# Substitutions in a helical minibinder against a minor capsid protein

The surface covered by the starting binder lay mainly across β-strands of the target, a minor capsid protein, where hydrophobic and small polar side chains sat close to acidic ones. The binder, 71 residues long, met it with its first and third helices.

Target sequence, possibly one domain of the protein: MNTLSIEYDILKCGDTSHSFVLSAAADGITQTFTDESQVVVKVGDANLKQVATLDTLVNEDGSLIASSANLAKLTAGQYSVELWQTTDTGVVVYPSNGQAIITLMPSIN

Starting binder: LSAWTRAVRRVIKQLKRRIPRMQEELATGGAGELREAATPAGRRRVRKKIRRAKRRLPRRQAKLARLLAQQ

A model of the two together, with the target as the first chain:
């Protein structure tokens, strides 16, 4: 069972300098990454239509962070997040069940 | 500084620390570790580690260059 957890998953709508910490696990075993090209972090709306792809950075310890820079045009609400990992045998998606959620709070405009 | 900018700077610092260590390790070819490996399995593990480092060093160098260019 693949899981995805997101730290700092609440931000103001329009905040392009926010960072998320993404933790992916397969059967309870935390995954580490070596290169940003291994992963695509997709953001979907309520109908699971992709509305953004997040820029990512892999720390030297293999942990993954993502930027809110590509979320600038999204309206307030809840969005689904998926991590798509390319492997030798295909693509693995995190989470495998349900959805990981980020919340864009209303902001002054 | 934004949280993202701080994260990029932290990764740059990590790479600047790691790359010289990898270069030194590759320059010696793991000779000390090979001398201390008592078994064929131990020597095989050390050689595999060195081959992995040879693949990883250029990628880390390219990443450092890319991140510095983004600043």
């Amino acid at each position: 069972m693949n899981t995805l957890s997101i730290e700092y998953d609440i931000l103001k709508c329009g905040d392009t300098s926010h960072s998320f910490v993404l933790s992916a696990a397969a059967d309870g075993i935390t995954q580490t990454f070596t290169d940003e090209s291994q992963v695509v972090v997709k953001v979907g709306d309520a109908n699971l239509k992709q509305v953004a792809t997040l820029d990512t950075l892999v720390n030297e310890d293999g942990s993954l962070i993502a930027s809110s820079a590509n979320l600038a045009k999204l309206t307030a609400g809840q969005y689904s997040v998926e991590l798509w990992q390319t492997t030798d045998t295909g693509v693995v998606v995190y989470p495998s069940n349900g959805q990981a959620i980020i919340t864009l709070m209303p902001s002054i405009n | 500084l934004s949280a993202w900018t701080r994260a990029v700077r932290r990764v740059i610092k990590q790479l600047k620390r790691r790359i010289p260590r990898m270069q030194e390790e590759l320059a010696t070819g793991g000779a000390g570790e090979l001398r201390e490996a008592a078994t064929p399995a131990g020597r095989r593990r050390v050689r595999k580690k060195i081959r992995r480092a040879k693949r990883r060093l250029p990628r880390r160098q390219a990443k450092l260059a890319r991140l510095l260019a983004q600043q």

In the starting model, binder Trp4 and Val11 lay against target Leu57 and its neighbours, while basic side chains paired with target Glu36 and Glu60. All structures and binding effects here were computed, and none was measured. Each mutant was compared with the reference, meaning the best design up to that point. Substitutions always refer to the binder.

## 1. Ala3Leu

Ala3Leu, near the start of helix 1, ranked worse than the starting design. The alanine had only grazed target Ser17 and Ser19, and with leucine the binder could not be placed reliably. A larger hydrophobic group may have fitted poorly beside those serines in this pose.

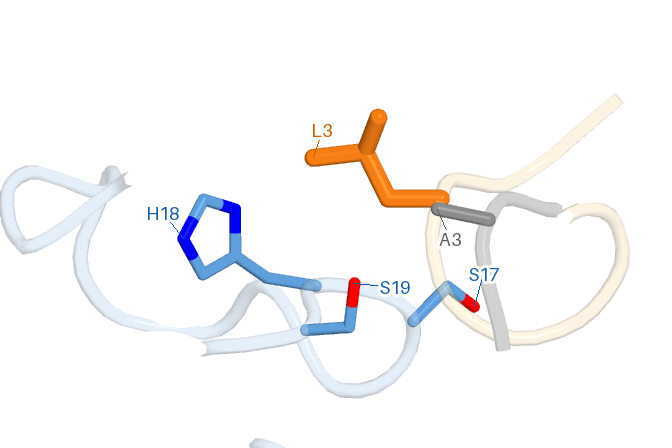
Ala3Leu beside target Ser17, His18 and Ser19, with the old side chain gray, the new one orange and target residues blue. Throughout, dashed lines are the polar contacts of just the one model drawn; the text goes by what most predictions agree on, which may be fewer bonds.

## 2. Arg18Gln/Lys63His

Predicted binding was reduced by Arg18Gln/Lys63His. Arg18, in helix 1, had formed a salt bridge with target Glu60. Lys63, in helix 3, had paired with target Glu36 and hydrogen-bonded to the backbone of Val58. The mutant had no dependable pose, plausibly because it gave up positive charge facing acidic residues, though the two effects could not be separated.

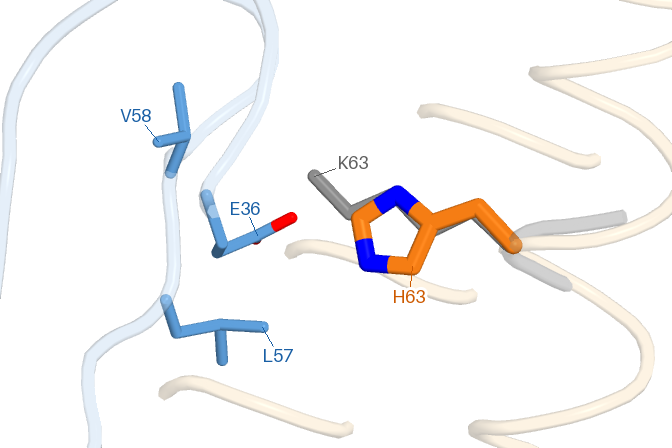
Lys63His near target Glu36, Leu57 and Val58, with the mutant overlaid on the earlier pose.

## 3. Arg60Asn

The helix 3 mutant Arg60Asn came out behind in the prediction. The arginine had rested against target Glu60 and formed a salt bridge with it, which a short, neutral asparagine cannot do. No convincing arrangement of the complex emerged, so the starting pose may have relied on that pair.

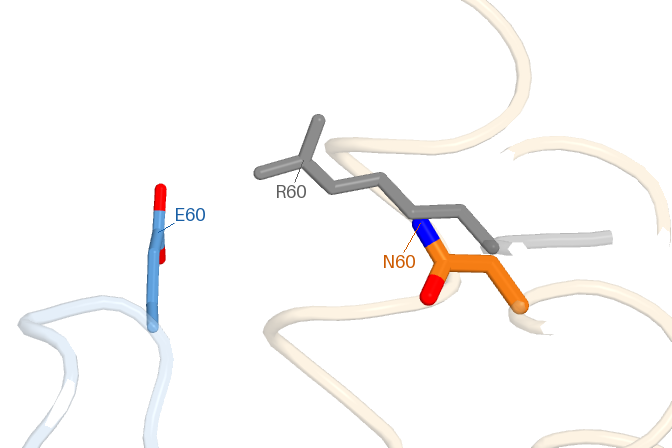
Arg60Asn and target Glu60.

## 4. Val11Met

Val11Met was expected to hurt binding. In helix 1, the valine had sat against target Leu57 and Asn59, whereas the methionine mutant's placement was uncertain. Both side chains are hydrophobic, so the extra length was a possible cause. The starting design remained the reference.

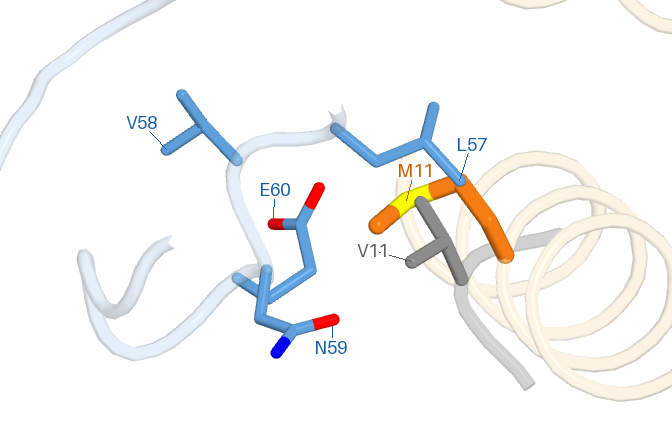
Val11Met beside target Leu57, Val58, Asn59 and Glu60.

## 5. Arg9Pro/Arg60Asn

With Arg9Pro/Arg60Asn the modelled interface improved, and this mutant became the reference. The binder shifted on the target. Position 9, in helix 1, made no persistent contact as either residue, while position 60 left target Glu60 and lightly brushed Asp35 and Ser37.

Binder Arg10 now lay against target Glu60 and hydrogen-bonded to the Val58 backbone, and Trp4 gained contact with target Asp55. In exchange, binder Ser2 left Ser17, Val11 left Asn59, and Trp4 lost its backbone hydrogen bond to Ser19.

Since Arg60Asn alone had ranked worse, the proline made the difference between those two mutants, although it was never tried by itself. Proline disrupts helical hydrogen bonding and may have reshaped helix 1 to favor the new pose.

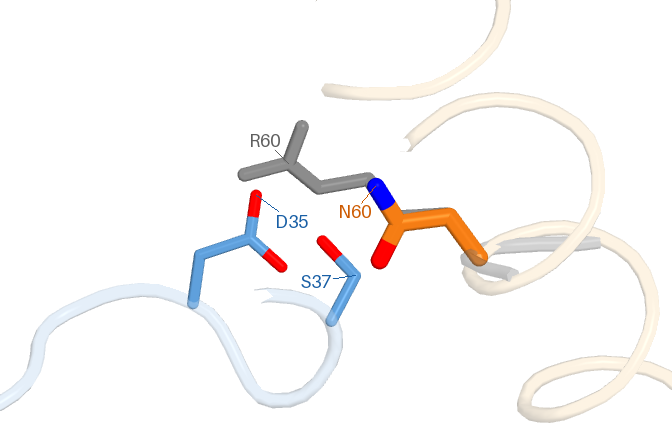
Arg60Asn near target Asp35 and Ser37, with the old binder overlaid on the new pose.

## 6. Arg56Lys

Arg56Lys, in helix 3, ranked far worse. The arginine had lain against target Ser37 and Gln38, but lysine only skimmed these and Asp35. Binder Arg10 also lost a salt bridge to target Glu60. As the charge was preserved, arginine's reach and broad, flat guanidinium group probably mattered.

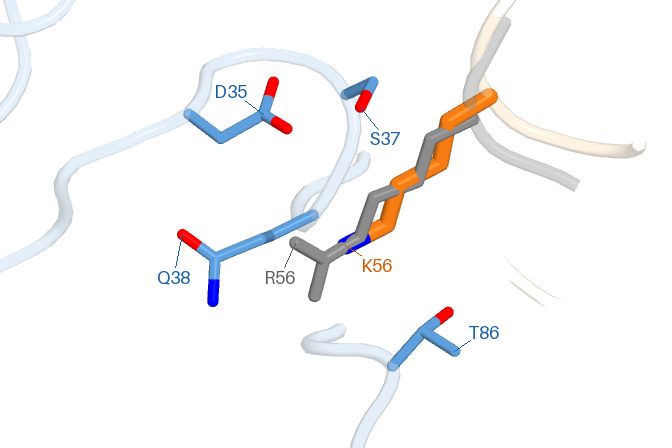
Arg56Lys among target Asp35, Ser37, Gln38 and Thr86.

## 7. Lys63Tyr/Arg66Asn

Predicted binding fell sharply with Lys63Tyr/Arg66Asn. In the shifted pose, both original helix 3 residues formed salt bridges with target Asp55, and Lys63 also touched Glu36 and hydrogen-bonded to the Thr56 backbone. The mutant found no reliable pose. Removing both charged partners of Asp55 was a likely cause, but the pair did not reveal each substitution's share.

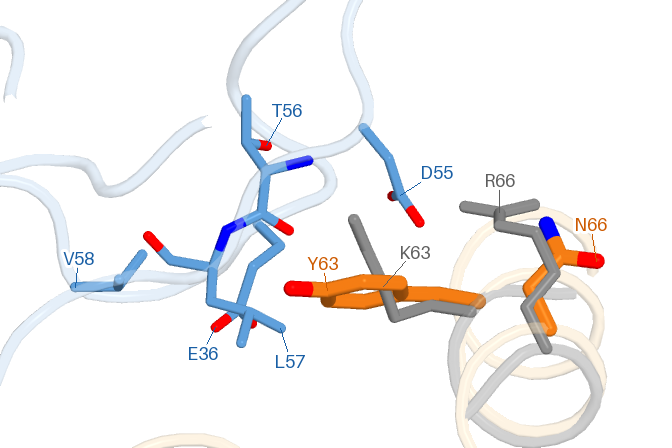
Lys63Tyr/Arg66Asn near target Glu36, Asp55 and Thr56, with the mutant overlaid on the earlier pose.

## 8. Arg55Tyr

Arg55Tyr came out ahead in the prediction and was carried forward. This helix 3 position faced target Thr86, which the arginine had simply leaned on. Tyrosine kept that contact and added a hydrogen bond. A ring with a hydroxyl seemed well suited to threonine, which offers both a methyl group and a hydroxyl, and the gain apparently outweighed the loss of binder Arg59's hydrogen bond to the target Ser37 backbone.

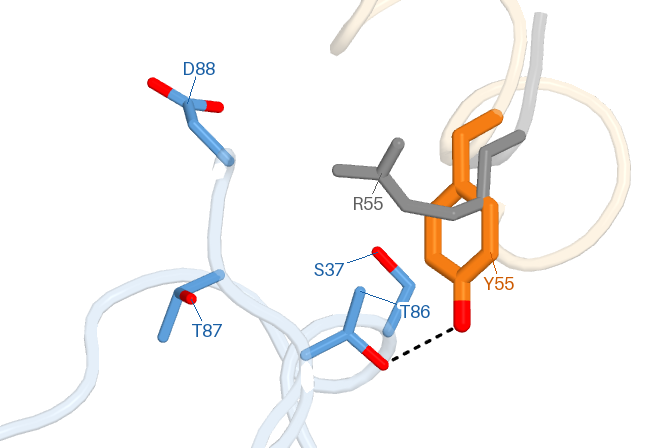
Arg55Tyr with target Ser37, Thr86, Thr87 and Asp88.

## 9. Arg56Lys with Tyr55 present

On the new reference, Arg56Lys ranked worse. Arg56 by now lay across target Asp35, Ser37 and Gln38 and formed a salt bridge with Asp35. Lysine retained the Asp35 interactions but lost the other two residues, again suggesting that charge supplied only part of arginine's value here.

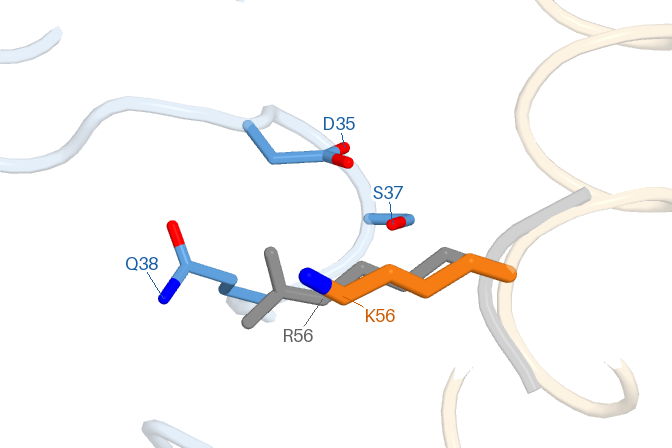
Arg56Lys beside target Asp35, Ser37 and Gln38.

## 10. Arg18Glu

Arg18Glu was expected to hurt binding badly. In the reference, Arg18 formed salt bridges with target Asp35 and Glu36 and hydrogen-bonded to the Thr34 backbone. Glutamate would bring a negative charge to these carboxylates and could not donate that hydrogen bond, which may explain why the model settled on no credible complex.

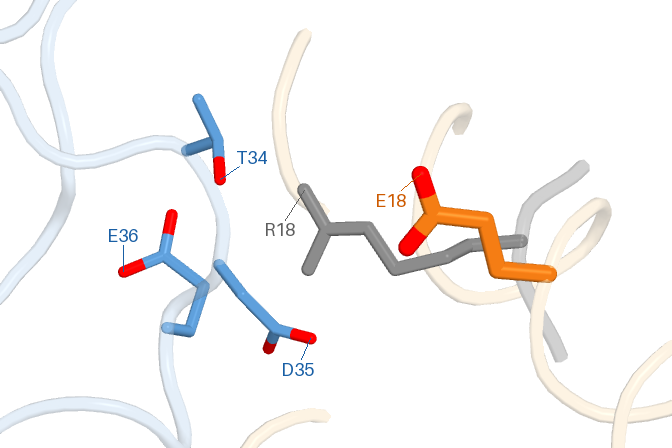
Arg18Glu near target Thr34, Asp35 and Glu36.

## 11. Ala3Leu in the shifted pose

This time Ala3Leu improved predicted binding, and it joined the reference. Alanine had touched target Ile65, and leucine extended the contact to Tyr8 and Ser19. The same substitution had ranked worse in the starting design. The shift had apparently moved position 3 toward a more hydrophobic patch, where a larger side chain had something to fill.

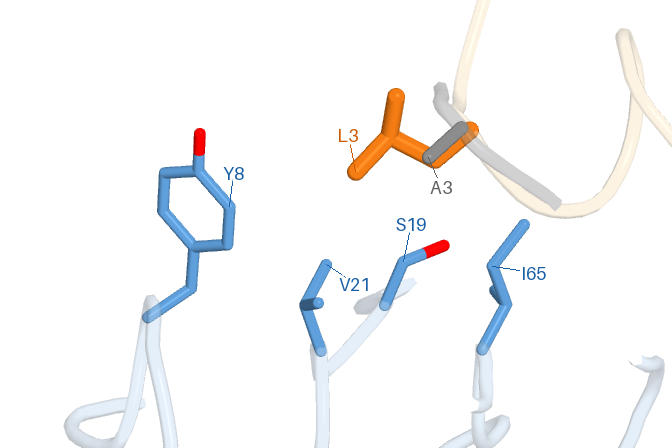
Ala3Leu among target Tyr8, Ser19, Val21 and Ile65.

## 12. Arg18Glu/Asn60Met

The modelled interface deteriorated greatly with Arg18Glu/Asn60Met. Arg18's bonds to target Thr34, Asp35 and Glu36 disappeared, as did Asn60's hydrogen bond to Asp35, and neither replacement held a lasting contact. Binder Tyr55 also lost its hydrogen bond to Thr86, and Arg56 its contact with Ser37. Arg18Glu had been very damaging alone, so methionine's own effect remained unknown.

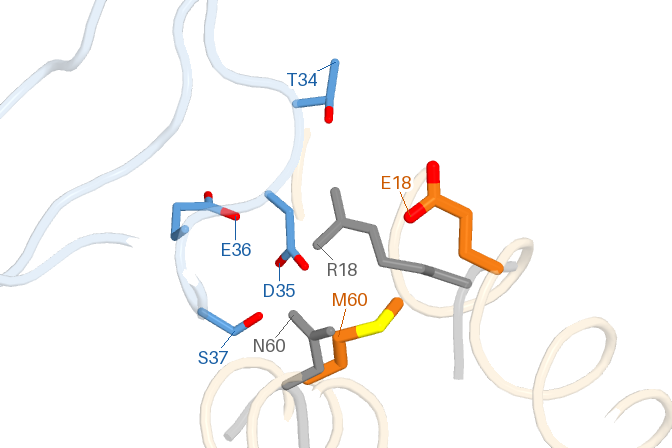
Arg18Glu/Asn60Met near target Thr34, Asp35, Glu36 and Ser37.

## 13. Trp4Phe

Trp4Phe fell far behind in the prediction. The tryptophan, in helix 1, covered target Asp55, Thr56, Leu57, Ile65, Ala66 and Ser67, and again made a backbone hydrogen bond to Ser19. With phenylalanine the binder's position became uncertain. A single aromatic ring was probably too small to span this stretch of the strands.

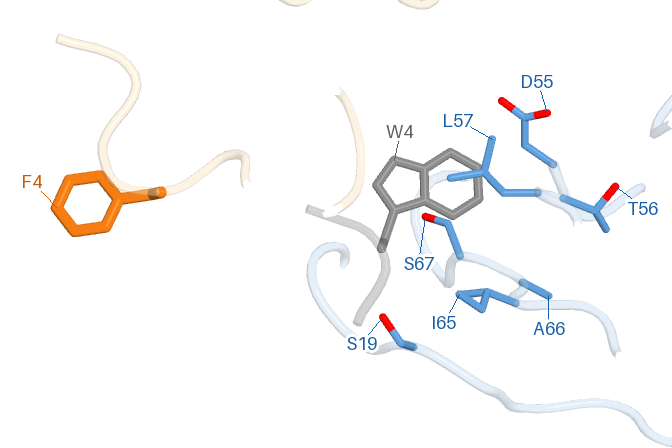
Trp4Phe over target Ser19, Asp55 to Leu57 and Ile65 to Ser67, with the mutant overlaid on the earlier pose.

## 14. Val11Lys

Val11Lys greatly reduced predicted binding. Lysine kept valine's contact with target Leu57 and even added a salt bridge to Glu36. However, binder Leu3 lost contact with Tyr8, Arg10 with Asn59, and Arg18 with Asp35. Together with the earlier methionine, this suggested that a long side chain here disturbs the seating of helix 1, at a cost the new salt bridge did not repay.

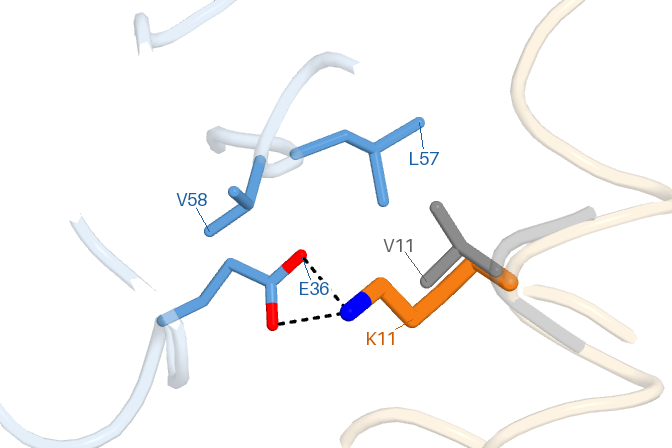
Val11Lys beside target Glu36, Leu57 and Val58.

## 15. Arg18His

Arg18His ranked far below the reference. Histidine, shorter and mostly neutral, maintained none of arginine's contacts with target Thr34, Asp35 and Glu36. Binder Val11 gained a contact with Glu36, but Leu3 left Ser19 and Tyr55 left Thr86. Avoiding a negative charge was evidently insufficient, and the site seemed to need a long, positive side chain.

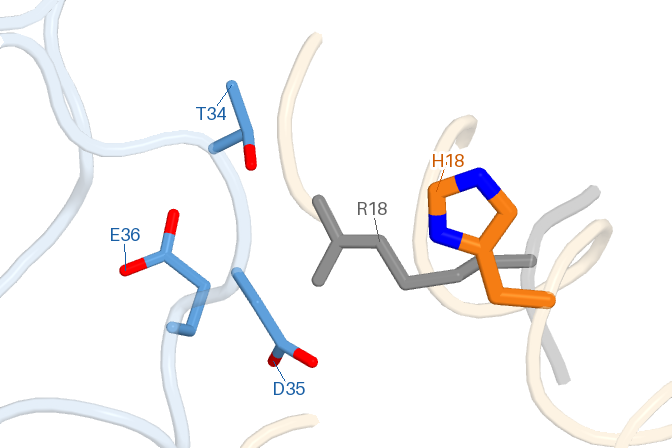
Arg18His near target Thr34, Asp35 and Glu36.

## 16. Lys63Tyr

Lys63Tyr on its own was expected to hurt severely. Lysine had bridged to target Asp55, hydrogen-bonded to the Thr56 backbone and lain against Glu36, and without it no trustworthy pose was found. Like histidine earlier, tyrosine probably offered too little charge and flexibility for this acidic spot, even with binder Arg66 still present.

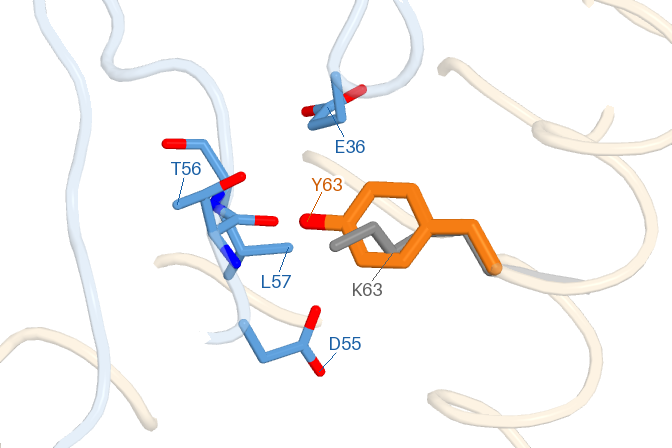
Lys63Tyr near target Glu36, Asp55, Thr56 and Leu57, with the mutant overlaid on the earlier pose.

## 17. Trp4Met

A large drop in predicted binding followed Trp4Met. The binder could no longer be placed with confidence once tryptophan's broad contact around target Leu57 and Ile65 was removed. Neither methionine nor phenylalanine had stood in for it, which pointed to the size and shape of the indole more than to hydrophobicity alone.

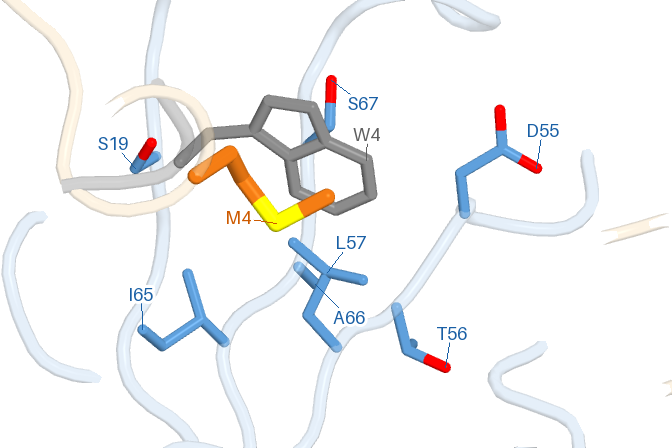
Trp4Met over target Ser19, Asp55 to Leu57 and Ile65 to Ser67.

## 18. Leu3Glu/Arg10Val

Leu3Glu/Arg10Val came out far behind in the prediction. Glutamate at position 3 touched target Val21 and Ile65 but gave up Tyr8 and Ser19. Valine at position 10 still touched target Glu60, without arginine's salt bridge, its Asn59 contact or its hydrogen bond to the Val58 backbone. Binder Tyr55 also parted from Thr86. Either a charge on the hydrophobic patch or the missing polar bonds could have been responsible.

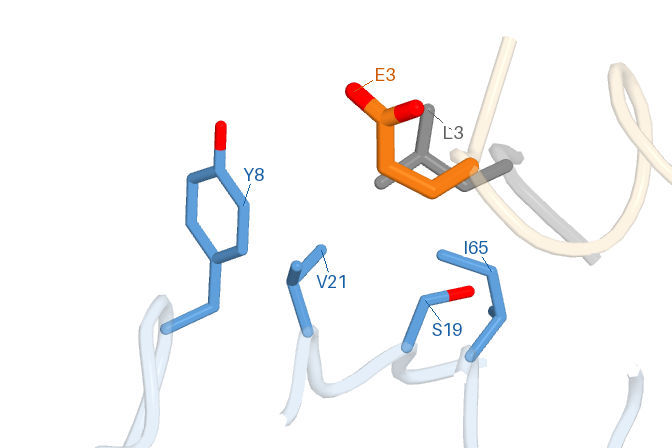
Leu3Glu among target Tyr8, Ser19, Val21 and Ile65.

## 19. Arg66Leu

Predicted binding was reduced with Arg66Leu. Leucine rested against target Asp55 but could not replace arginine's salt bridge, and binder Lys63 lost its own bridge to that aspartate. The two basic residues appeared to work together there.

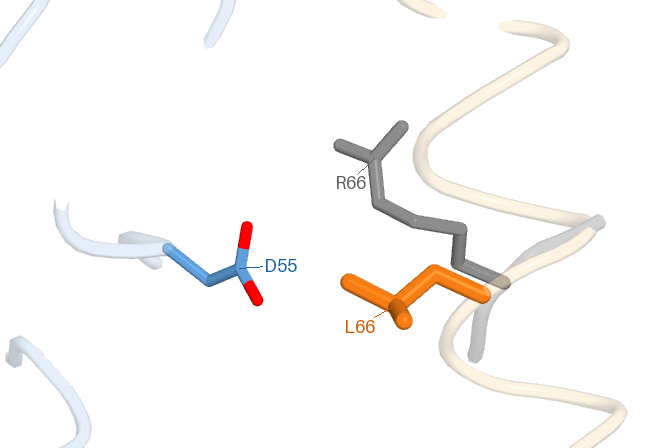
Arg66Leu and target Asp55.

## The resulting design and what the target favors

The best design was mutant 11, carrying Ala3Leu/Arg9Pro/Arg55Tyr/Arg60Asn. It ranked far better than the start, and its interface was predicted with confidence.

Final binder: LSLWTRAVPRVIKQLKRRIPRMQEELATGGAGELREAATPAGRRRVRKKIRRAKYRLPRNQAKLARLLAQQ

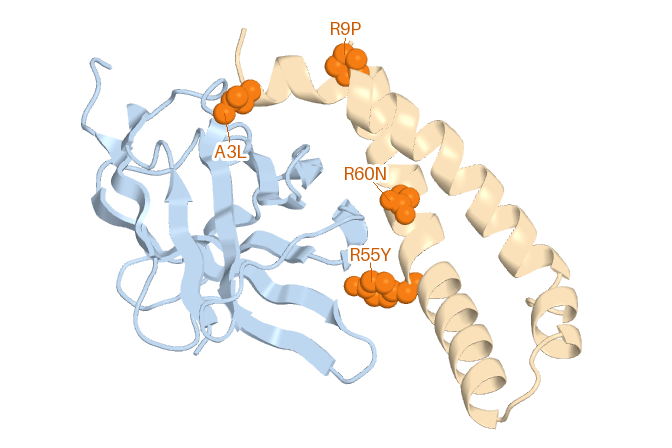
The whole final complex, with the target pale blue, the binder pale orange and side chains that differ from the start as orange spheres.

On the target's strands, the predictions favored tryptophan at binder position 4, spanning Leu57 and Ile65, and a compact valine at 11. Leucine at 3 was favored once the pose brought it toward target Tyr8 and Ile65. That pose arrived with binder Pro9 and Asn60 together.

At the acidic residues, they favored long, positive side chains: binder Arg18 for target Asp35 and Glu36, Arg56 for Asp35 and the neighbouring Ser37 and Gln38, and Lys63 with Arg66 for Asp55. Binder Arg10 paired with target Glu60, although it was never replaced alone. Against target Thr86, tyrosine was preferred to arginine at binder position 55. Binder Lys48 and Arg52 met target Asp88, and Arg59 and Leu67 added packing, but these went untested.

The predictions argued against smaller side chains at binder position 4, longer ones at 11, lysine at 56, and neutral or acidic replacements at 18, 63 and 66.